A valine on a strand of the target, a BRK domain-containing protein from Cyanophyceae, marks this site: the starting nanobody reaches it with both CDR2 and CDR3. Nearby lies a helix carrying a lysine, a leucine and a glutamate. All structures and outcomes here are computed, not measured.

Target: MTVVSIGVQGAYTWESYETNLQKLKDWLEQHPEYEVVGPPRRLFYNSPMTPESIKMSEVQIAIALNFPQSPLM

Starting nanobody: QVQLQESGGGLVQAGGSLRLSCAASGRTDSIGTMGWFRKAPGKEREFVAAILYNLDSTYYADSVKGRFAFSRDNAKNTVYLQMNSLKPEDTAVYYCVAAERGSLRLRLPGFYDYWGQGTQVTVSS

Predicted complex (target, then binder):
Amino acid sequence: MTVVSIGVQGAYTWESYETNLQKLKDWLEQHPEYEVVGPPRRLFYNSPMTPESIKMSEVQIAIALNFPQSPLM
Amino acid sequence: QVQLQESGGGLVQAGGSLRLSCAASGRTDSIGTMGWFRKAPGKEREFVAAILYNLDSTYYADSVKGRFAFSRDNAKNTVYLQMNSLKPEDTAVYYCVAAERGSLRLRLPGFYDYWGQGTQVTVSS
Repeated sequence: MTVVSIGVQGAYTWESYETNLQKLKDWLEQHPEYEVVGPPRRLFYNSPMTPESIKMSEVQIAIALNFPQSPLM
Repeated sequence: QVQLQESGGGLVQAGGSLRLSCAASGRTDSIGTMGWFRKAPGKEREFVAAILYNLDSTYYADSVKGRFAFSRDNAKNTVYLQMNSLKPEDTAVYYCVAAERGSLRLRLPGFYDYWGQGTQVTVSS
């Protein structure tokens, strides 16, 4: 499975998620050859006890290469 | 396989509003992209608006931004195009379109697998 992703440092807020998701959407608009094959996902790497300034997360969108193809077979 | 049926076209004066509907049937759970194109006499088919479902993102042609709004039914079988502040240059046959794939090639007419029959919108001045 191929993804486009952005690594995020900091608190796990919805504002951070939306901001970084928008960066991925903007990137995809510049790369229309990719098919988006699933909804965005968020991965959390640290426990709630980890200080917020060093928490790590990731926003991902699953993609596939989308070339124009014959509708055969 | 997906069948698309447009409705809501008609004659309206400039500045008026219309709401187009598109009912989808068949394998509607396989739709990744859905939208609207229009064809005016003597012009090429023109992208109007589309949604890429996996990103929940709607895209508009510059000529309709701020005037047209795309929306969908909770059941996901019907989508709408609310057309406000209509101008004579909006006069066209409007086609509902759908594709199983989801990509930002959604502005290209060749991207879409399914096309409705079209509904006429006429804006008089």

Numbering runs sequentially along each chain, not by an antibody scheme. Each variant is built on the baseline, the best design so far, and compared with it.

## Glutamate at 102

What does p.Gly102Glu do in CDR3? The binder's Gly102 makes a backbone-to-backbone hydrogen bond with target Val36. The modelled interface deteriorates, so the baseline stays.

Glu102 keeps that bond and packs against Val36. Elsewhere, binder Arg105 gains a hydrogen bond to the target's Pro32 backbone but leaves Glu33, and binder Asn54 loses its bond to the Val36 backbone. These losses may outweigh the gains.

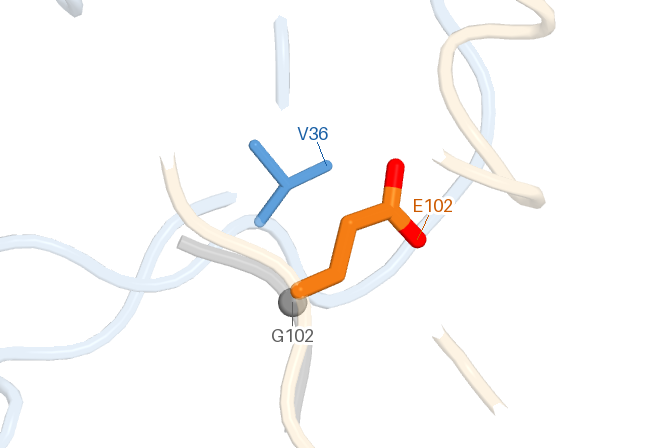
The p.Gly102Glu substitution beside Val36, with the old side chain gray, the new one orange and target residues blue. In every panel, a dashed line is a polar contact in that particular model; a bond that most other predictions lack is treated as absent in the text.

## Lysine at 107

How does p.Arg107Lys fare, given that this CDR3 arginine forms a salt bridge with target Glu29? Predicted binding is about the same, and Arg107 stays.

Lysine keeps the bridge, while binder Arg101 gains a hydrogen bond to target Asn66. Either positive side chain seems able to serve Glu29.

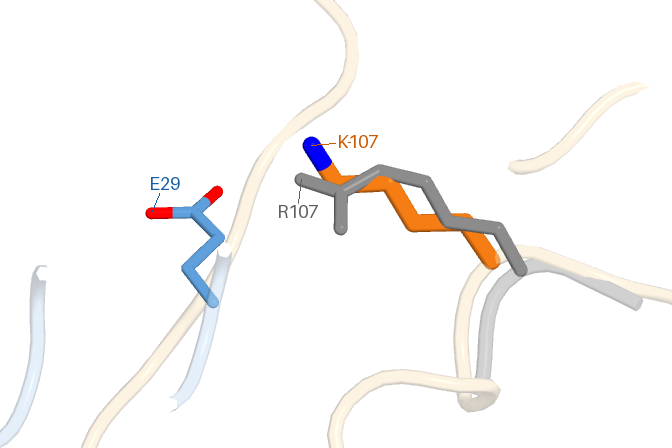
The p.Arg107Lys substitution with target Glu29.

## Phenylalanine at 104

What follows from p.Leu104Phe in CDR3, where leucine rests against target Leu28, Glu29 and Pro32? The substitution is predicted to strengthen binding and joins the baseline.

Phe104 touches the same residues. Its broad ring probably covers this patch, including the nonpolar stem of Glu29, more fully.

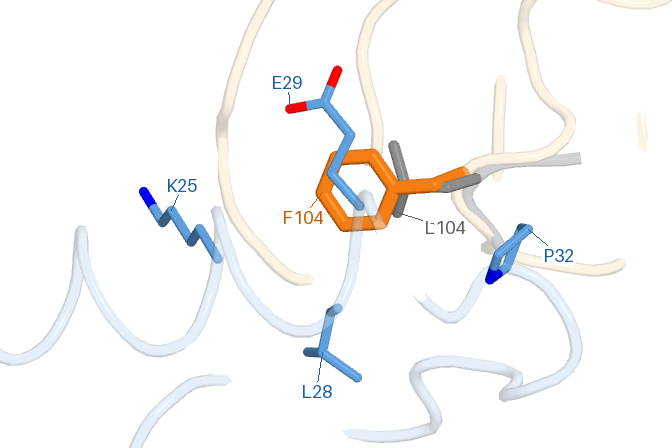
The p.Leu104Phe substitution among target Lys25, Leu28, Glu29 and Pro32.

## Lysine at 105

Does p.Arg105Lys matter, when this CDR3 arginine only grazes target Pro32 and Glu33 in the current baseline? The modelled interface is essentially unchanged, and arginine remains.

Lys105 lies against Pro32. It is also long and positive, which may explain the tie.

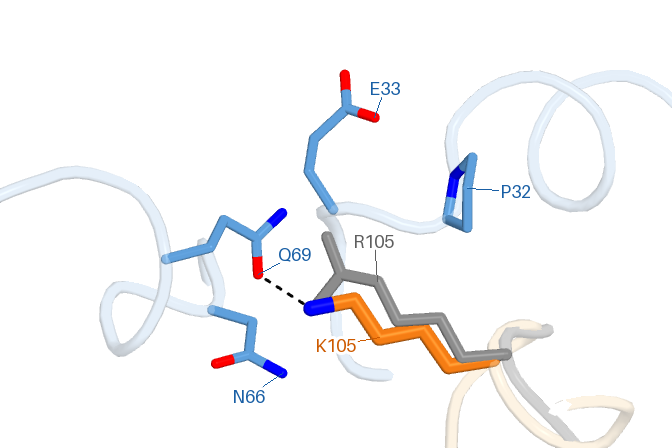
The p.Arg105Lys substitution with target Pro32, Glu33, Asn66 and Gln69.

## Glutamate at 102 with Phe104

What does p.Gly102Glu do with Phe104 in place? Again, the glycine's contact is a backbone hydrogen bond to target Val36. The modelled interface improves, and Glu102 is carried forward.

The glutamate preserves the bond and packs on Val36. Binder Asn54 gains contact with target Pro39 but loses its bond to Val36, and binder Leu52 leaves Val36 too. The contacts do not clearly explain the reversal, but the lesson is that a substitution's effect can depend on the rest of the binder.

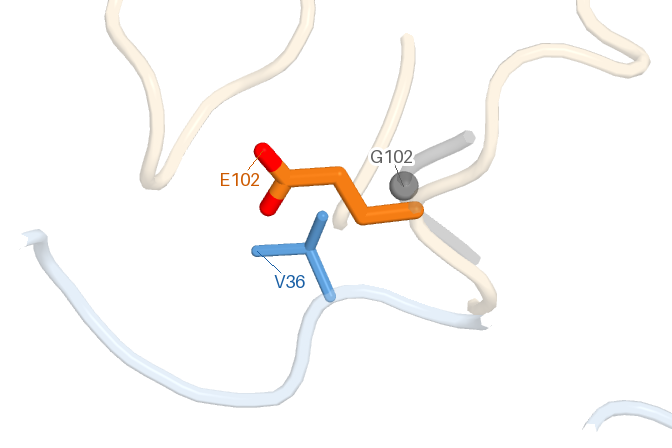
The p.Gly102Glu substitution next to target Val36.

## Leucine at 54

What comes of p.Asn54Leu in CDR2, where asparagine now sits against target Gly38 and Pro39? Predicted binding hardly moves, so Asn54 is kept.

Leucine retains those contacts and adds Val36 and Val37. Touching more of the target does not necessarily make a better interface.

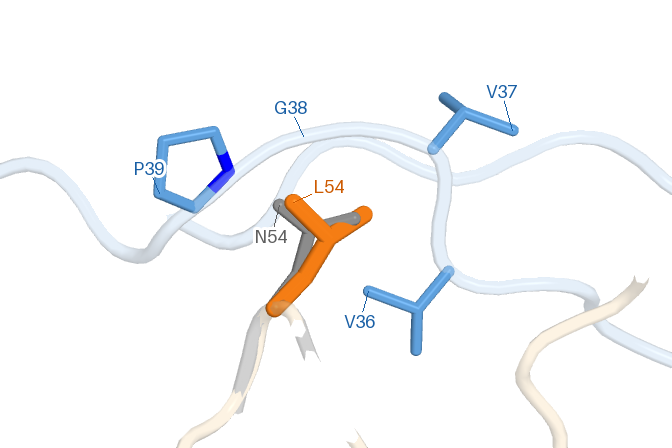
The p.Asn54Leu substitution along target Val36, Val37, Gly38 and Pro39.

## Isoleucine at 58

What is the effect of p.Thr58Ile, at a CDR2 position with no stable target contact? The modelled interface is much as before, and the baseline stands.

Isoleucine makes no lasting contact either, which probably explains the indifference.

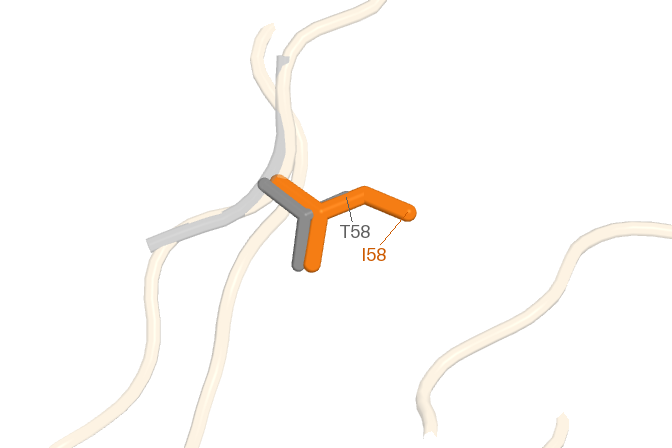
The p.Thr58Ile substitution, with no target residue close enough to draw.

## Tyrosine at 104

How does p.Phe104Tyr affect the ring that covers target Leu28, Glu29 and Pro32? Binding is predicted to stay about level, and Phe104 remains.

Tyrosine occupies the same patch. The ring appears to do the work, with the hydroxyl tolerated but adding nothing evident.

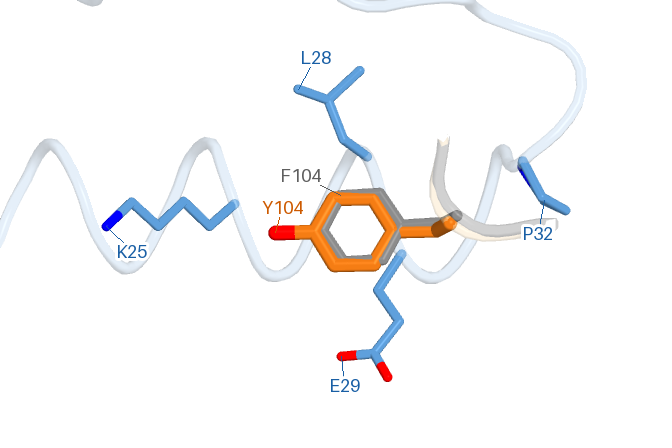
The p.Phe104Tyr substitution among target Lys25, Leu28, Glu29 and Pro32.

## Aspartate at 105

What happens with p.Arg105Asp? In this baseline, Arg105 packs against target Pro32 and hydrogen-bonds to the Asn66 backbone. The substitution is predicted to impair binding severely and is dropped.

No reliable pose emerges, so new contacts cannot be read. Aspartate is short, cannot donate that hydrogen bond, and may be repelled by the target's nearby Glu33.

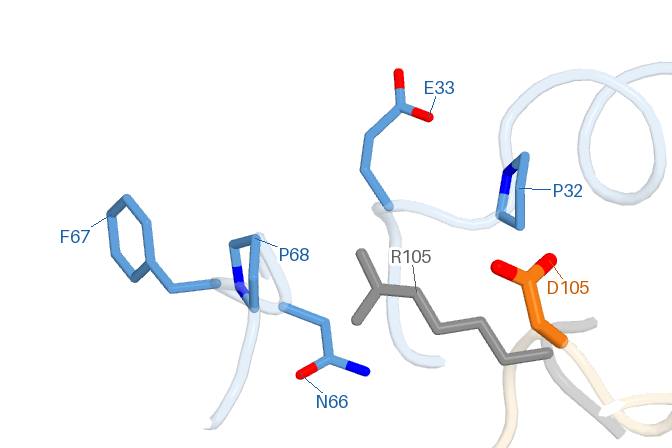
The p.Arg105Asp variant laid onto the earlier design's pose, with target Pro32, Glu33, Asn66, Phe67 and Pro68.

## Aspartate at 59

What does p.Tyr59Asp change in CDR2, where tyrosine only brushes target Lys25 and Glu29? The modelled interface deteriorates, and Tyr59 stays.

Asp59 puts a negative charge close to Glu29, and the salt bridge from binder Arg107 disappears. Repulsion is a likely contributor.

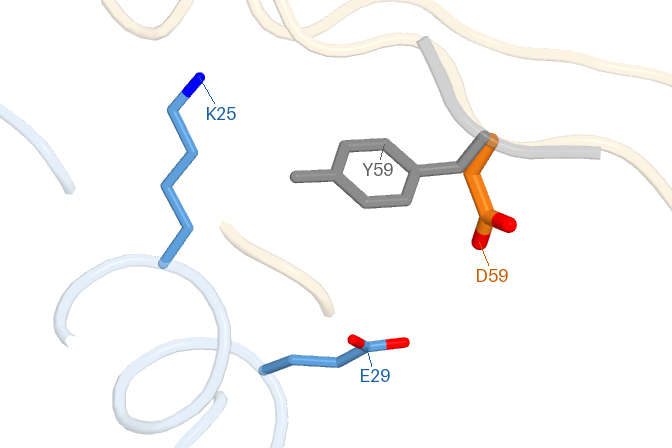
The p.Tyr59Asp substitution near target Lys25 and Glu29.

## Proline at 55

How does p.Leu55Pro play out in CDR2? Leu55 nestles among target Lys25, Val36, Pro40 and Ile61, and its backbone hydrogen-bonds to Lys25. Predicted binding weakens sharply, so leucine is retained.

The variant cannot be placed with confidence. Proline probably reaches less far into this largely hydrophobic pocket, and its ring may distort the loop.

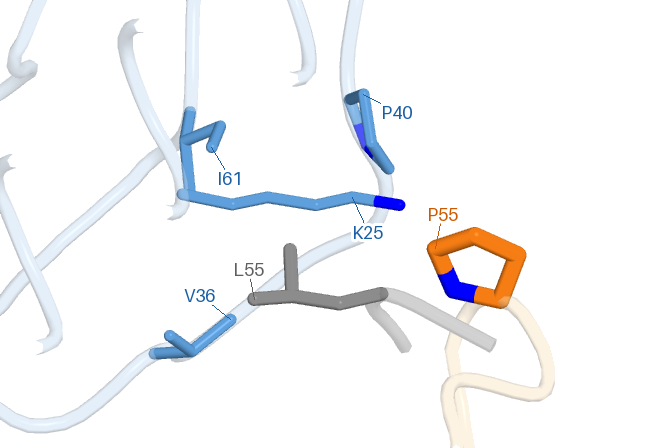
The p.Leu55Pro variant superimposed on the earlier design's pose, with target Lys25, Val36, Pro40 and Ile61.

## Valine at 105

Where does p.Arg105Val lead, replacing the arginine that meets target Pro32 and the Asn66 backbone? It is predicted to weaken binding and is not kept.

Val105 gives up both contacts and touches target Leu72 instead. Taken with lysine and aspartate, this suggests that the position favors length and positive charge, although these variants do not separate the two.

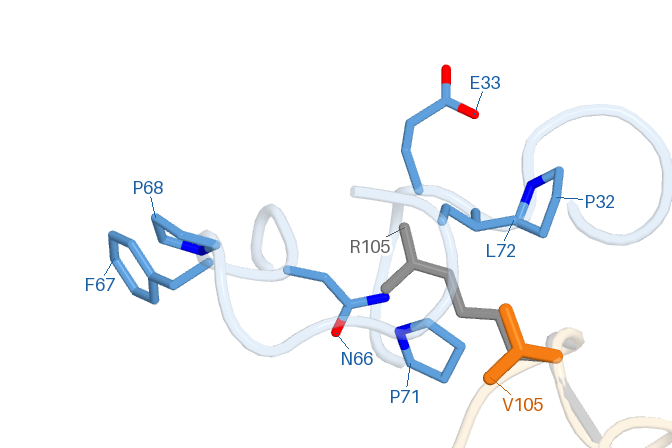
The p.Arg105Val substitution with target Pro32, Glu33, Asn66, Phe67, Pro68, Pro71 and Leu72.

## Glutamate at 59

What about p.Tyr59Glu, in place of the tyrosine lightly touching target Lys25 and Glu29? Binding is predicted to be impaired, leaving the baseline as it is.

Like aspartate, Glu59 sits near Glu29, and binder Arg107 loses its salt bridge. The extra length apparently offers no escape from the like charge.

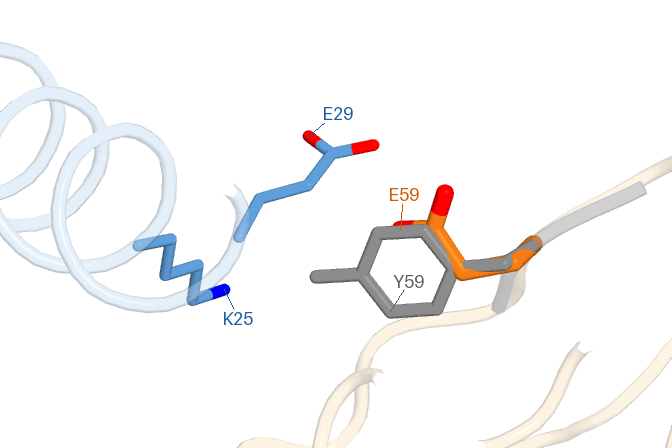
The p.Tyr59Glu substitution near target Lys25 and Glu29.

## Tyrosine at 55

What results from p.Leu55Tyr, where leucine packs among target Lys25, Val36, Pro40 and Ile61 and bonds to Lys25 through its backbone? The modelled interface deteriorates greatly, and Leu55 stays.

There is no trustworthy pose to inspect. Tyrosine may be too bulky or too polar; together with proline, it suggests a pocket that is selective about shape.

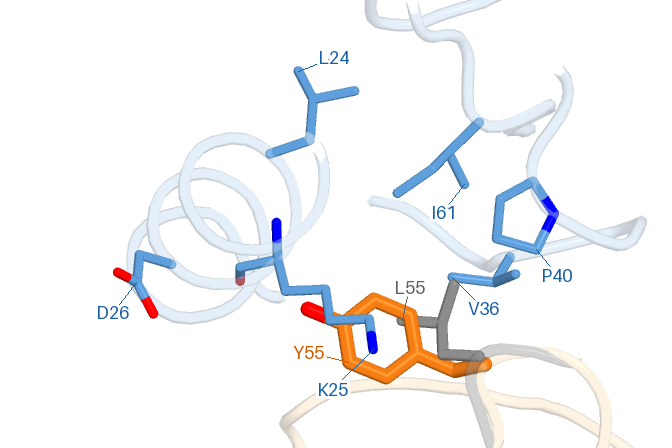
The p.Leu55Tyr variant laid onto the earlier design's pose, with target Leu24, Lys25, Asp26, Val36, Pro40 and Ile61.

## Tryptophan at 59

How does p.Tyr59Trp compare with the tyrosine that skims target Lys25 and Glu29? The variant is predicted to weaken binding and is set aside.

Trp59 packs against Glu29, and the contacts do not explain the decline. Tryptophan is neutral, so charge cannot account for every setback at this position.

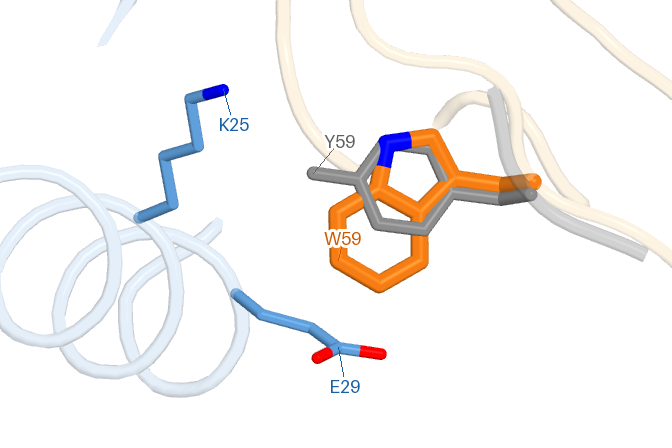
The p.Tyr59Trp substitution beside target Lys25 and Glu29.

## Serine at 104

What does p.Phe104Ser do where phenylalanine lies across target Leu28, Glu29 and Pro32? Predicted binding falls steeply, so Phe104 is kept.

Serine hydrogen-bonds to the backbone of Leu28 and Glu29 and still touches Glu29, but no longer packs on Leu28 or Pro32. The polar bonds seem a poor exchange for nonpolar coverage.

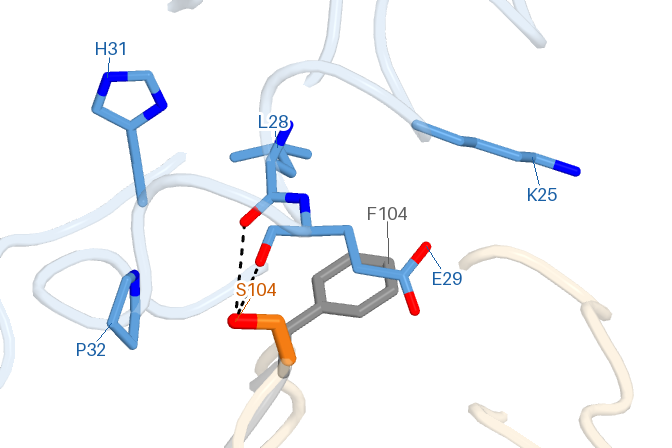
The p.Phe104Ser substitution among target Lys25, Leu28, Glu29, His31 and Pro32.

## The resulting design

The best design overall carries p.Gly102Glu/p.Leu104Phe. It is predicted to bind far more strongly than the starting nanobody, and its interface is modelled with moderate confidence.

Final nanobody: QVQLQESGGGLVQAGGSLRLSCAASGRTDSIGTMGWFRKAPGKEREFVAAILYNLDSTYYADSVKGRFAFSRDNAKNTVYLQMNSLKPEDTAVYYCVAAERESFRLRLPGFYDYWGQGTQVTVSS

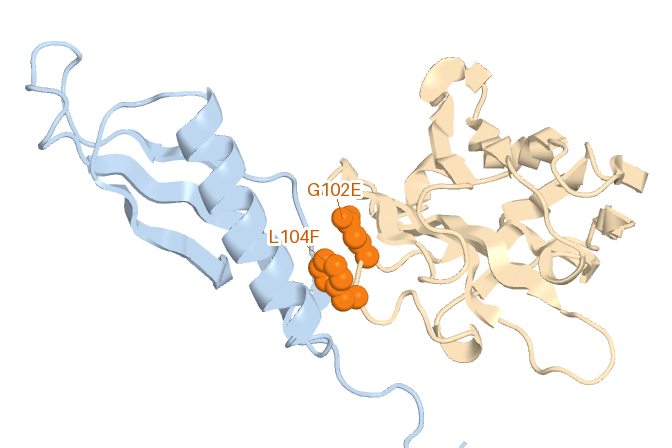
The whole final complex, with the target pale blue, the binder pale orange and the side chains that differ from the start as orange spheres.

## What the target wants

The predictions favor nonpolar packing at two places. Binder position 55 prefers leucine to proline or tyrosine in the pocket of target Lys25, Val36, Pro40 and Ile61. Position 104 prefers an aromatic ring, phenylalanine or tyrosine, over target Leu28, Glu29 and Pro32; leucine does less well and serine far less.

Position 102 bonds to target Val36 through its backbone, and glutamate is favored there with Phe104 but not with Leu104. Arginine or lysine suits both 107, opposite target Glu29, and 105, beside target Pro32. Binder Ser57 and Arg101 also contact the target, at Lys25 and at Glu35 and Asn66 respectively, but remain untested. Positions 54 and 58 tolerate the hydrophobic substitutions tried, without gain.

The predictions argue against aspartate or valine at 105, and against acids or tryptophan at 59, where tyrosine is best left in place despite its light touch.